Client: The target is an ASCH domain-containing protein from Nostocales, possibly just one domain of it, and the binder is a 92-residue minibinder.

Target: MKAISLWQPWASLIPLGMKQVETRHWSTRYKGDLLICSARRDNSSQETYFYEVVKPINPKLTYNDFPFGMAVAVVNLKNCLLMTNELISKQTSLEISLGLWEVGRYAWMFDNIRPIKPFEVIGRQGLFEVNFNG

Starting binder: DEEEKKRELAYLERFAKTFKIFIKRLEARGNKAIARTFENFLKDLFERVKNGKGTFRDELLEFVKGLDPESKKFFIRFLQFDKDFFEFEDFQ

In silico complex, binder last:
């Protein structure tokens, strides 16, 4: 299965139903099942983002409960769209707050988001292959 | 402990690299006052952490708490940029 790696807390926001779009400076023509993996990296800027942005939106979450270095969800990658002013204006305030929305970047549009029991994955940059059938 | 301090310093150096790039983007886009605020913080952060007057974690949290709402929006935007910059380095 194709996979992509995100830093926490962004990775777990997807199976939690808070984040439905990943924002990147690069795109793919791939469509279909995509494994969402959390990177092992855990630094103070990630914790700061959680407390400043995520915690106020969902106060019951605890930063230390997020899994690192693990697969956490399967999504359907529906489209990878170039960000325009029109596309950005259509996003919810929540989605805007959970990504970097700038004209010329790419919106990775997810649907059919399926939380999974976390399992360990050695993440890589970009799209990579994981031996997983769902 | 000393191993954790070494990891914190390594993260601070990587943070500073990305933050300097973001500060230059702020200046180029006309956000000079915010860029100066972030530049001054970076200088103070290095000095305080290297001299053992605070940890990177505590200094970062304290700085963000003291920001006015507009500056805080730009700092949150930086935290998103920092996440993406890791991707840039590995694709180059």
């Amino acid at each position: 299965m194709k996979a992509i790696s995100l830093w926490q807390p962004w990775a777990s926001l997807i199976p939690l139903g808070m984040k439905q779009v990943e924002t990147r400076h690069w795109s793919t023509r791939y469509k279909g099942d995509l494994l969402i993996c959390s990177a092992r990296r855990d630094n103070s800027s990630q914790e700061t983002y959680f407390y400043e942005v995520v915690k106020p939106i969902n106060p019951k979450l605890t930063y230390n409960d997020f899994p690192f270095g693990m697969a956490v969800a399967v999504v359907n990658l529906k489209n990878c769209l170039l960000m325009t002013n029109e596309l950005i204006s259509k996003q919810t305030s929540l989605e805007i707050s959970l990504g970097l929305w700038e004209v010329g970047r790419y919106a990775w549009m997810f649907d059919n988001i399926r939380p999974i029991k976390p399992f360990e994955v050695i993440g890589r940059q970009g799209l990579f292959e994981v031996n997983f059938n769902g | 402990d000393e191993e954790e301090k070494k990891r914190e310093l390594a993260y601070l150096e990587r943070f500073a690299k990305t933050f300097k790039i973001f500060i230059k983007r702020l200046e180029a886009r006309g956000n000079k006052a915010i860029a100066r605020t972030f530049e001054n913080f970076l200088k103070d952060l290095f000095e305080r952490v290297k001299n053992g007057k605070g940890t990177f974690r505590d200094e970062l949290l304290e700085f963000v708490k003291g920001l006015d709402p507009e500056s805080k929006k730009f700092f949150i935007r930086f935290l998103q940029f920092d996440k993406d910059f890791f991707e840039f380095e590995d694709f180059q």

Where do they meet?

Consultant: Binder helices 3 and 4 lie against the target's helical stretch from S44 to V53. Helix 4 continues past target W7 and W10, among charged target residues including E22, R24, E102 and R105. All structures here are computed, and every verdict on binding comes from a predicted interface score, with nothing measured.

Client: Take the binder's Y to R at position 11 and F to E at position 91. Y11 rests on target N43, and F91 on target W26, Q125 and G126.

Consultant: Predicted affinity is about level, so the starting design remains the parent, the best so far. R11 finds no steady partner, while E91 makes a backbone hydrogen bond with target R40. Neither ring seems indispensable.

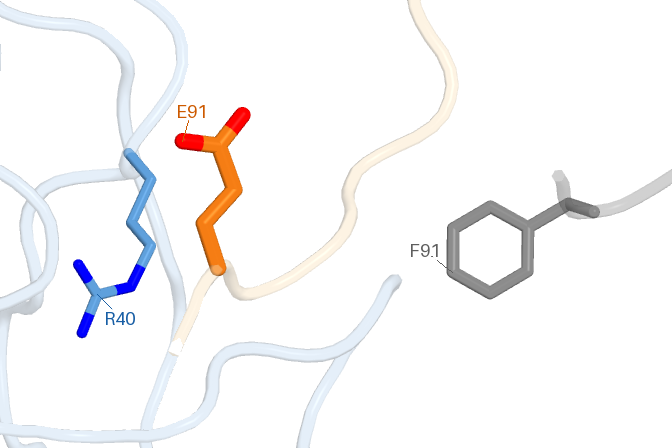
F to E at position 91 near target R40, with the old binder laid onto the new pose; close-ups show old side chains gray, new ones orange and target residues blue. Throughout, dashed lines are the polar contacts of just the one model drawn; a bond that most other predictions lack is treated as absent in the text.

Client: What about E to D at position 8, which has no steady target contact, with F to W at position 56, which lies against target S44?

Consultant: This variant is inferior by the score and is dropped. D8 stays clear, and W56 reaches target N43 as well as S44, but binder L60 loses target T48. The larger ring may disturb how helix 3 sits.

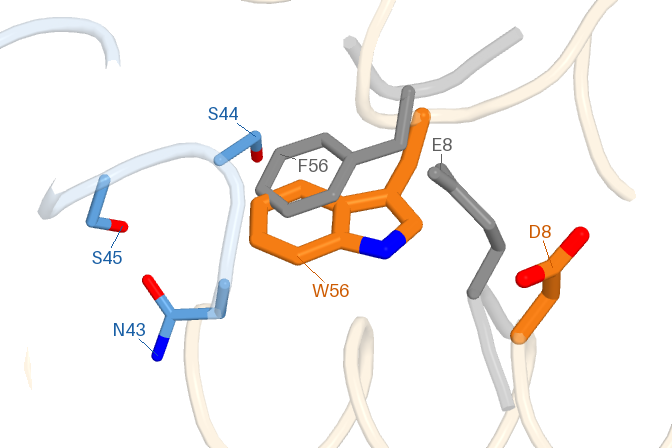
F to W at position 56 and E to D at position 8, with target N43, S44 and S45.

Client: Suppose we make L to N at position 60 and F to L at position 88. L60 covers target S44, S45 and T48; F88 meets target H25.

Consultant: Predicted affinity decreases, and the parent stays. L88 still meets H25, but N60 only grazes S44 and T48. Weaker packing by the polar asparagine is a plausible cause.

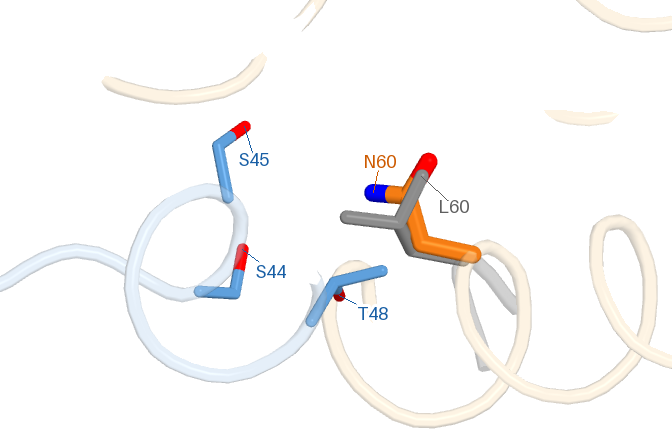
L to N at position 60, with target S44, S45 and T48.

Client: Consider Q to N at position 80 and D to E at position 90. Q80 hydrogen-bonds to target W10 and Y49 and touches G99 and L100; D90 hydrogen-bonds to target Q125.

Consultant: The variant is superior by the score and becomes the parent. N80 keeps the W10 bond and adds bonds to the target backbone at S97 and G99, while the longer E90 forms a salt bridge with target R41. Either gain could be responsible.

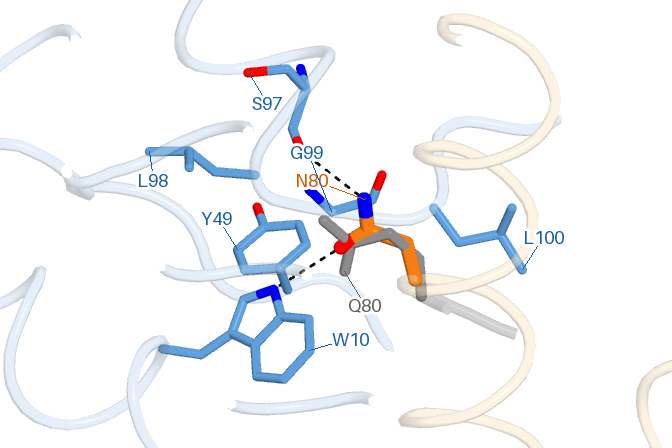
Q to N at position 80, with target W10, Y49, S97, G99 and L100.

Client: How about F to P at position 86 and F to K at position 88? F86 lies on target W7 and R41, and F88 on target H25.

Consultant: Predicted affinity decreases sharply, so both are discarded. No reliable binding arrangement emerges. Proline lacks the backbone NH a helix needs and may distort helix 4, though the lysine could contribute.

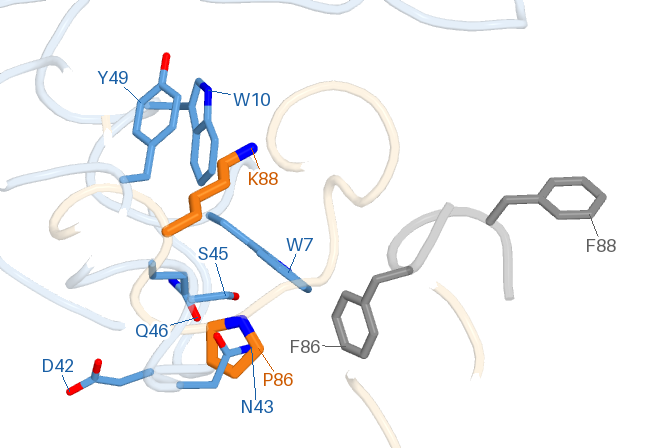
F to P at position 86 and F to K at position 88, laid onto the parent's pose, with target W7, W10 and N43.

Client: And E to S at position 8, with F to Y at position 86? E8 just brushes target S44, while F86 touches target W7 and R41.

Consultant: The score hardly separates it from the parent, which stays. S8 has no lasting contact, and Y86 keeps W7 without R41. Retaining a ring against that tryptophan may be enough.

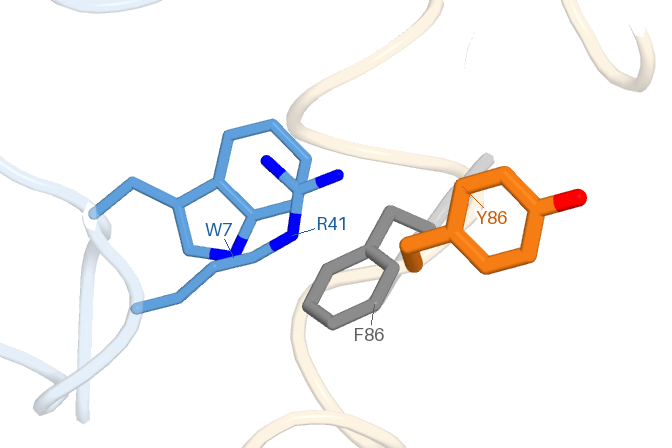
F to Y at position 86, with target W7 and R41.

Client: Take E to D at position 8, still grazing target S44, plus E to I at position 87, which has a salt bridge with target R24.

Consultant: That is far inferior by the score and is set aside. D8 makes no steady contact, and I87 lies on target W7, giving up the bridge. Binder R77 also loses target L100 and W101. The missing charge pair may matter, but D8 cannot be excluded.

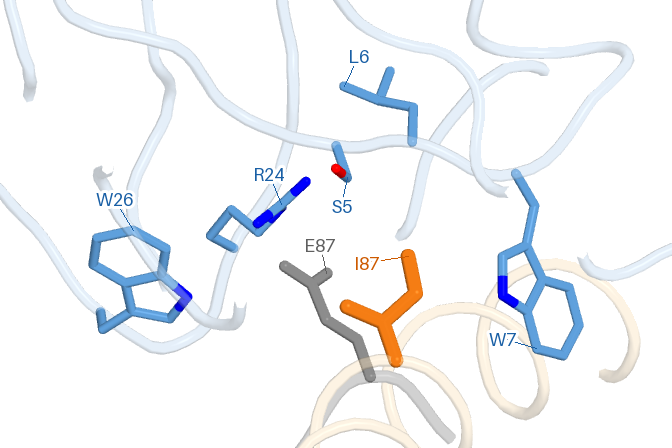
E to I at position 87, with target W7, R24 and W26.

Client: What of Y to F at position 11, beside target N43, and F to M at position 86, against target W7 and R41?

Consultant: Predicted affinity decreases steeply, leaving the parent in place. The complex has no trustworthy pose, so contacts cannot explain why two fairly conservative substitutions cost so much.

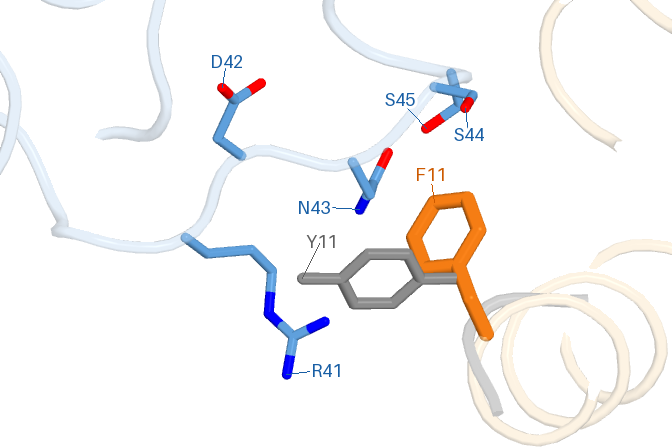
Y to F at position 11, laid onto the parent's pose, with target R41, N43 and S44.

Client: Now pair Y to F at position 11 with D to F at position 82. Y11 touches target N43, and D82 only skims target W7 and S45.

Consultant: Predicted affinity increases, and both substitutions enter the parent. F11 keeps N43, while F82 settles against W7 and S45. An aromatic ring probably suits the tryptophan's flat face better than a carboxylate does, although its effect is not isolated.

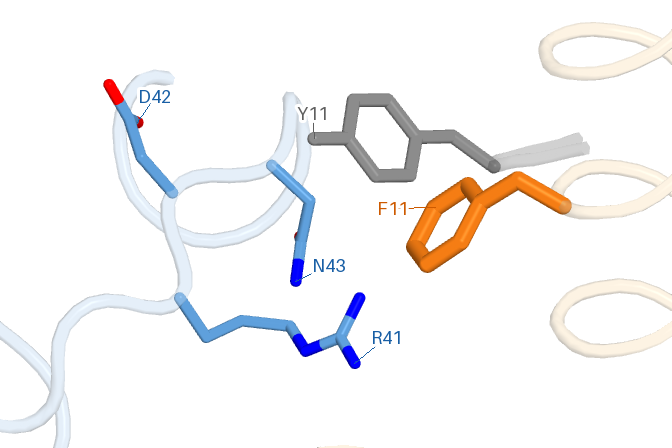
Y to F at position 11, with target R41, D42 and N43.

Client: Next are L to Q at position 60 and F to L at position 81. L60 sits on target S44 and T48, and F81 on target L100.

Consultant: By the score this variant is much inferior, and it is dropped. Q60 hydrogen-bonds to target S44, S45 and T48, and L81 keeps L100. Those bonds may not repay the cost of taking polar groups out of water. Both polar replacements at 60 accompany losses, though each comes with another substitution.

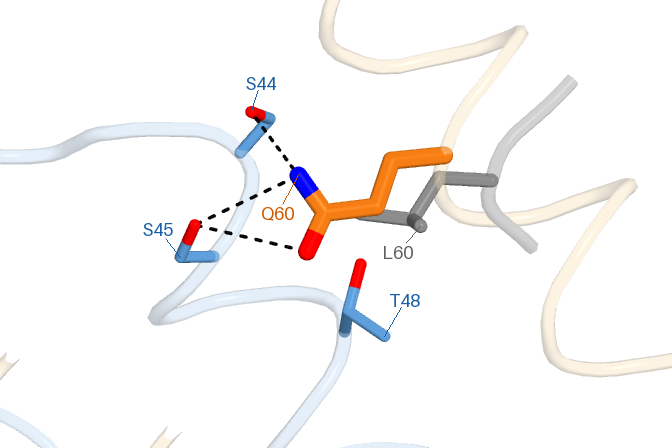
L to Q at position 60, with target S44, S45 and T48.

Client: What happens with L to K at position 79 and E to P at position 90? L79 nestles against target S45, T48 and Y49; E90 pairs with target R41.

Consultant: There is a large decrease in predicted affinity, so the parent holds. No dependable pose is found. Lysine would put a charge in a packed spot, while proline removes a salt bridge and constrains the backbone; either could do the damage.

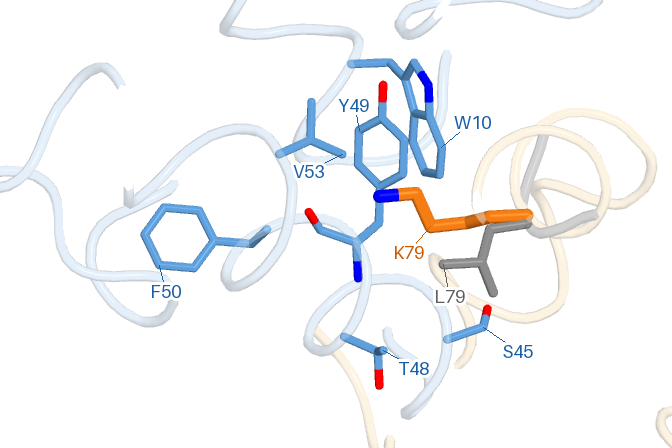
L to K at position 79, laid onto the parent's pose, with target S45, T48 and Y49.

Client: Try L to Y at position 61 and N to L at position 80. L61 touches target T48, and N80 bonds to target W10, S97 and G99.

Consultant: Predicted affinity barely moves, and neither is kept. Y61 has no steady contact, while L80 fits against target W10, Y49 and G99. Binder D84 and E87 also gain hydrogen bonds. Nonpolar packing, perhaps with that help, seems able to replace the asparagine's bonds.

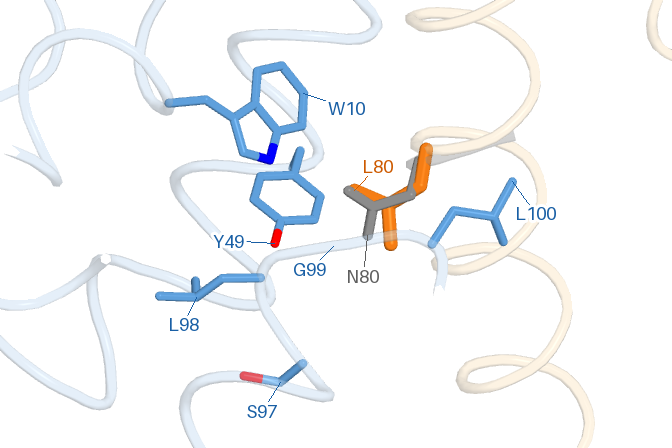
N to L at position 80, with target W10, Y49, S97 and G99.

Client: How do K to I at position 65 and I to M at position 76 fare? K65 grazes target E52, and I76 rests on target V53.

Consultant: They are markedly inferior by the score and go no further. I65 has no stable partner, and M76 spreads over target Y49, E52 and V53. Binder R77 and N80 lose their bonds to the target backbone at W101 and G99, suggesting that helix 4 shifts unfavorably.

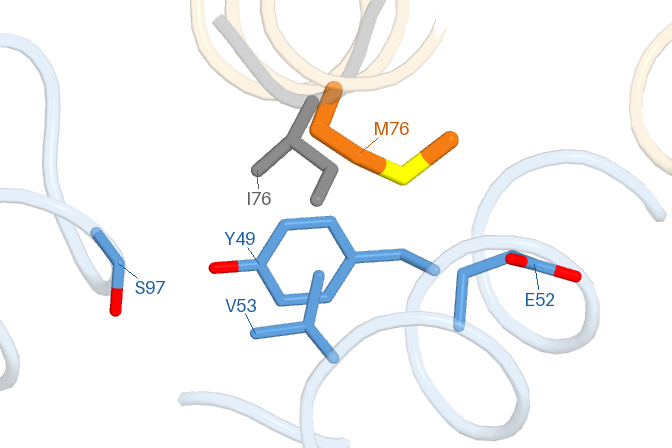
I to M at position 76, with target Y49, E52 and V53.

Client: Consider R to V at position 25 and R to L at position 77. Both arginines pair with target E102, and R77 also touches target L100 and bonds to W101's backbone.

Consultant: Predicted affinity decreases greatly; the parent is retained. V25 loses contact and L77 scarcely reaches L100. E102 is stripped of both positive partners, which likely explains much of the loss.

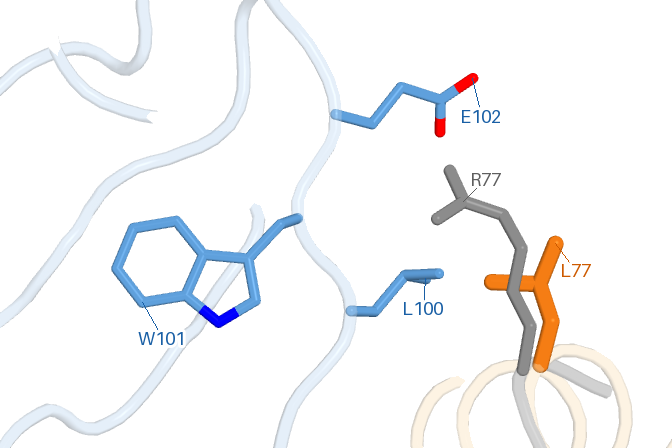
R to L at position 77, with target L100, W101 and E102.

Client: And L to I at position 79 with F to L at position 86? L79 contacts target S45, T48 and Y49, and F86 target W7 and R41.

Consultant: The pair is inferior by the score and is not adopted. I79 keeps those neighbors and adds target W10, while L86 retains only W7. Binder R77 and N80 again lose their bonds to W101 and G99, so isoleucine's branching near the backbone may nudge the helix.

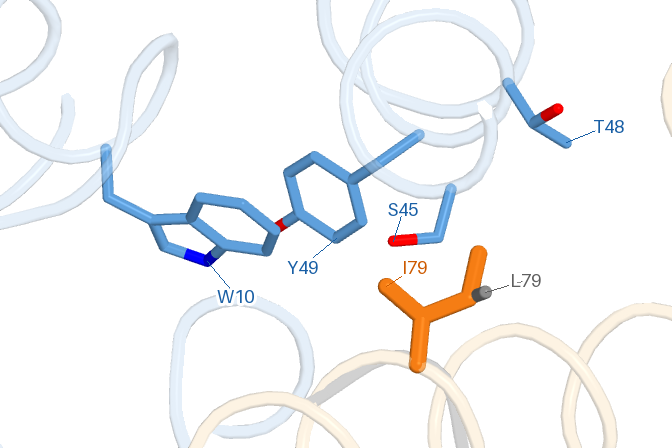
L to I at position 79, with target W10, S45, T48 and Y49.

Client: Take F to M at position 56, on target S44, and F to M at position 86, on target W7 and R41.

Consultant: Here predicted affinity increases, giving a new parent. M56 only brushes S44, binder R57 gains a backbone hydrogen bond with S44, and M86 keeps W7. Less bulk at 56 may let helix 3 settle. F11 and M86, which earlier fared badly together, now coexist, so their effect apparently depends on their surroundings, perhaps F82.

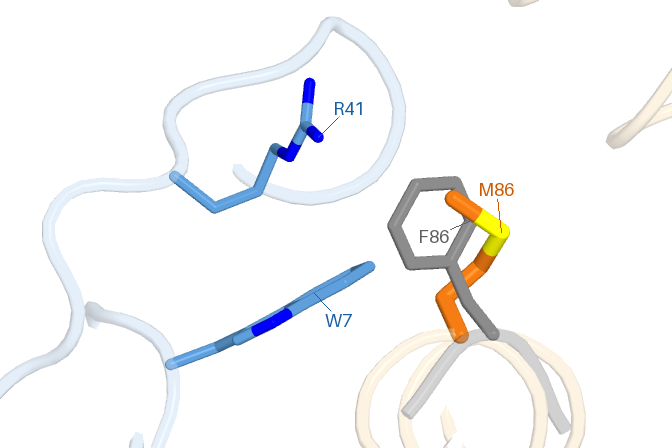
F to M at position 86, with target W7 and R41.

Client: What about D to E at position 84 and F to Y at position 91? D84 pairs with target R105, and F91 lies on target R124 and Q125.

Consultant: The score is essentially unchanged, as is the parent. E84 keeps its bridge and touches target L100, but approaches the like charge of target E22, possibly cancelling any gain. Y91 retains Q125.

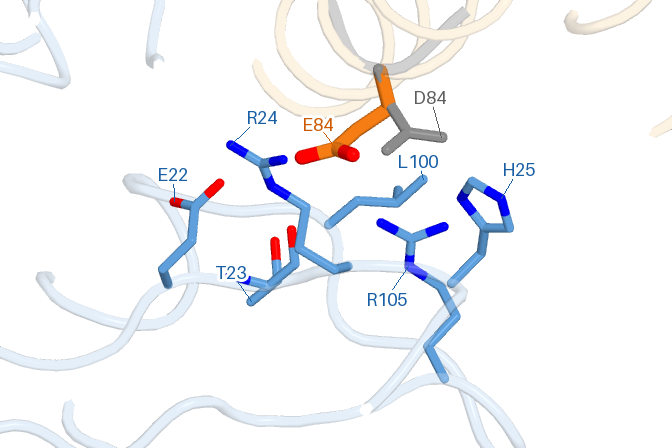
D to E at position 84, with target E22, L100 and R105.

Client: Suppose F to Y at position 91, on target R124 and Q125, comes with E to D at position 47, a binder site without steady target contact.

Consultant: Predicted affinity holds roughly steady, so the parent stands. Binder D47 stays clear, and Y91 again touches Q125. This position seems to accept either ring.

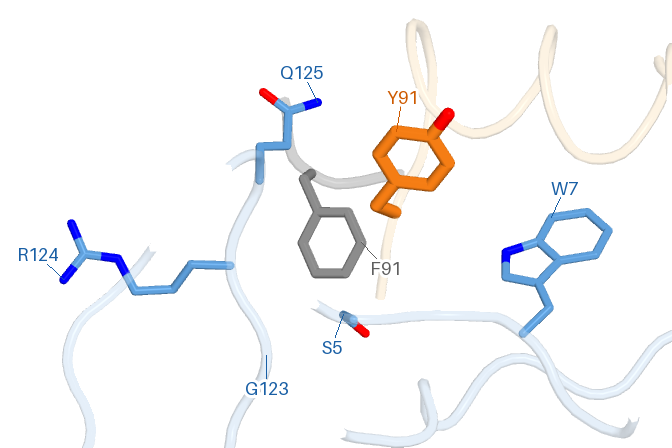
F to Y at position 91, with target G123, R124 and Q125.

Client: Then R to Y at position 57 and K to H at position 72? R57 pairs with target E47 and bonds with S44; K72 pairs with target E52.

Consultant: That variant is inferior by the score and is dropped. Y57 lies on target E47 and Y51, and H72 hydrogen-bonds to E52. Both salt bridges vanish and helix 3 loses some packing, so these glutamates probably prefer positively charged partners.

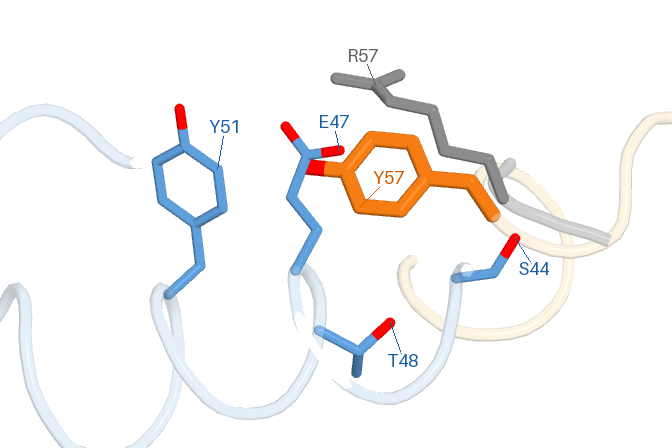
R to Y at position 57, with target S44, E47, T48 and Y51.

Client: Which design is best overall?

Consultant: The parent carrying F11, M56, N80, F82, M86 and E90. It is far superior to the start by the score, with a confidently predicted interface.

Final binder: DEEEKKRELAFLERFAKTFKIFIKRLEARGNKAIARTFENFLKDLFERVKNGKGTMRDELLEFVKGLDPESKKFFIRFLNFFKDFMEFEEFQ

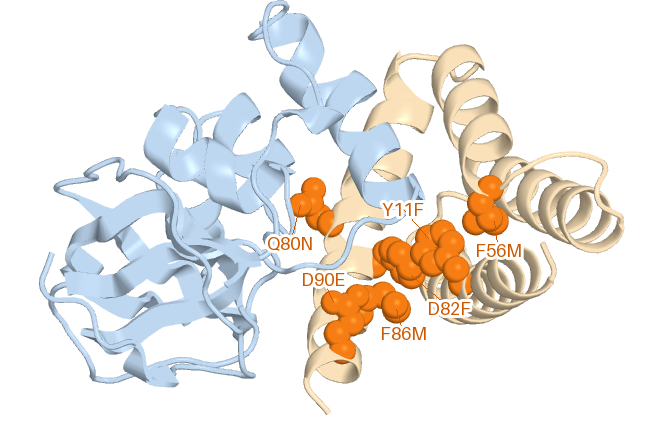
The final complex, with the target pale blue, the binder pale orange and side chains differing from the start as orange spheres.

Client: What does this target want from a binder?

Consultant: The predictions favor nonpolar packing flanked by matched charges, though paired substitutions leave individual credit uncertain. Binder L60 and L79 cover the target's S44 to Y49 stretch, I76 meets target V53, and F82 and M86 lie against target W7. Position 80, beside target W10, accepts hydrogen-bonding asparagine or nonpolar leucine, while 91 is permissive.

They favor positive side chains at binder 25 and 77 for target E102, at 57 for target E47 and at 72 for target E52. Acidic ones at binder 84 and 90 suit target R105 and R41, and glutamate at 87 seems worth keeping.

They argue against polar residues at binder 60, lysine at 79, proline in helix 4, extra bulk at 56, and changes that pull binder R77 off the target's backbone, even when they add contacts elsewhere.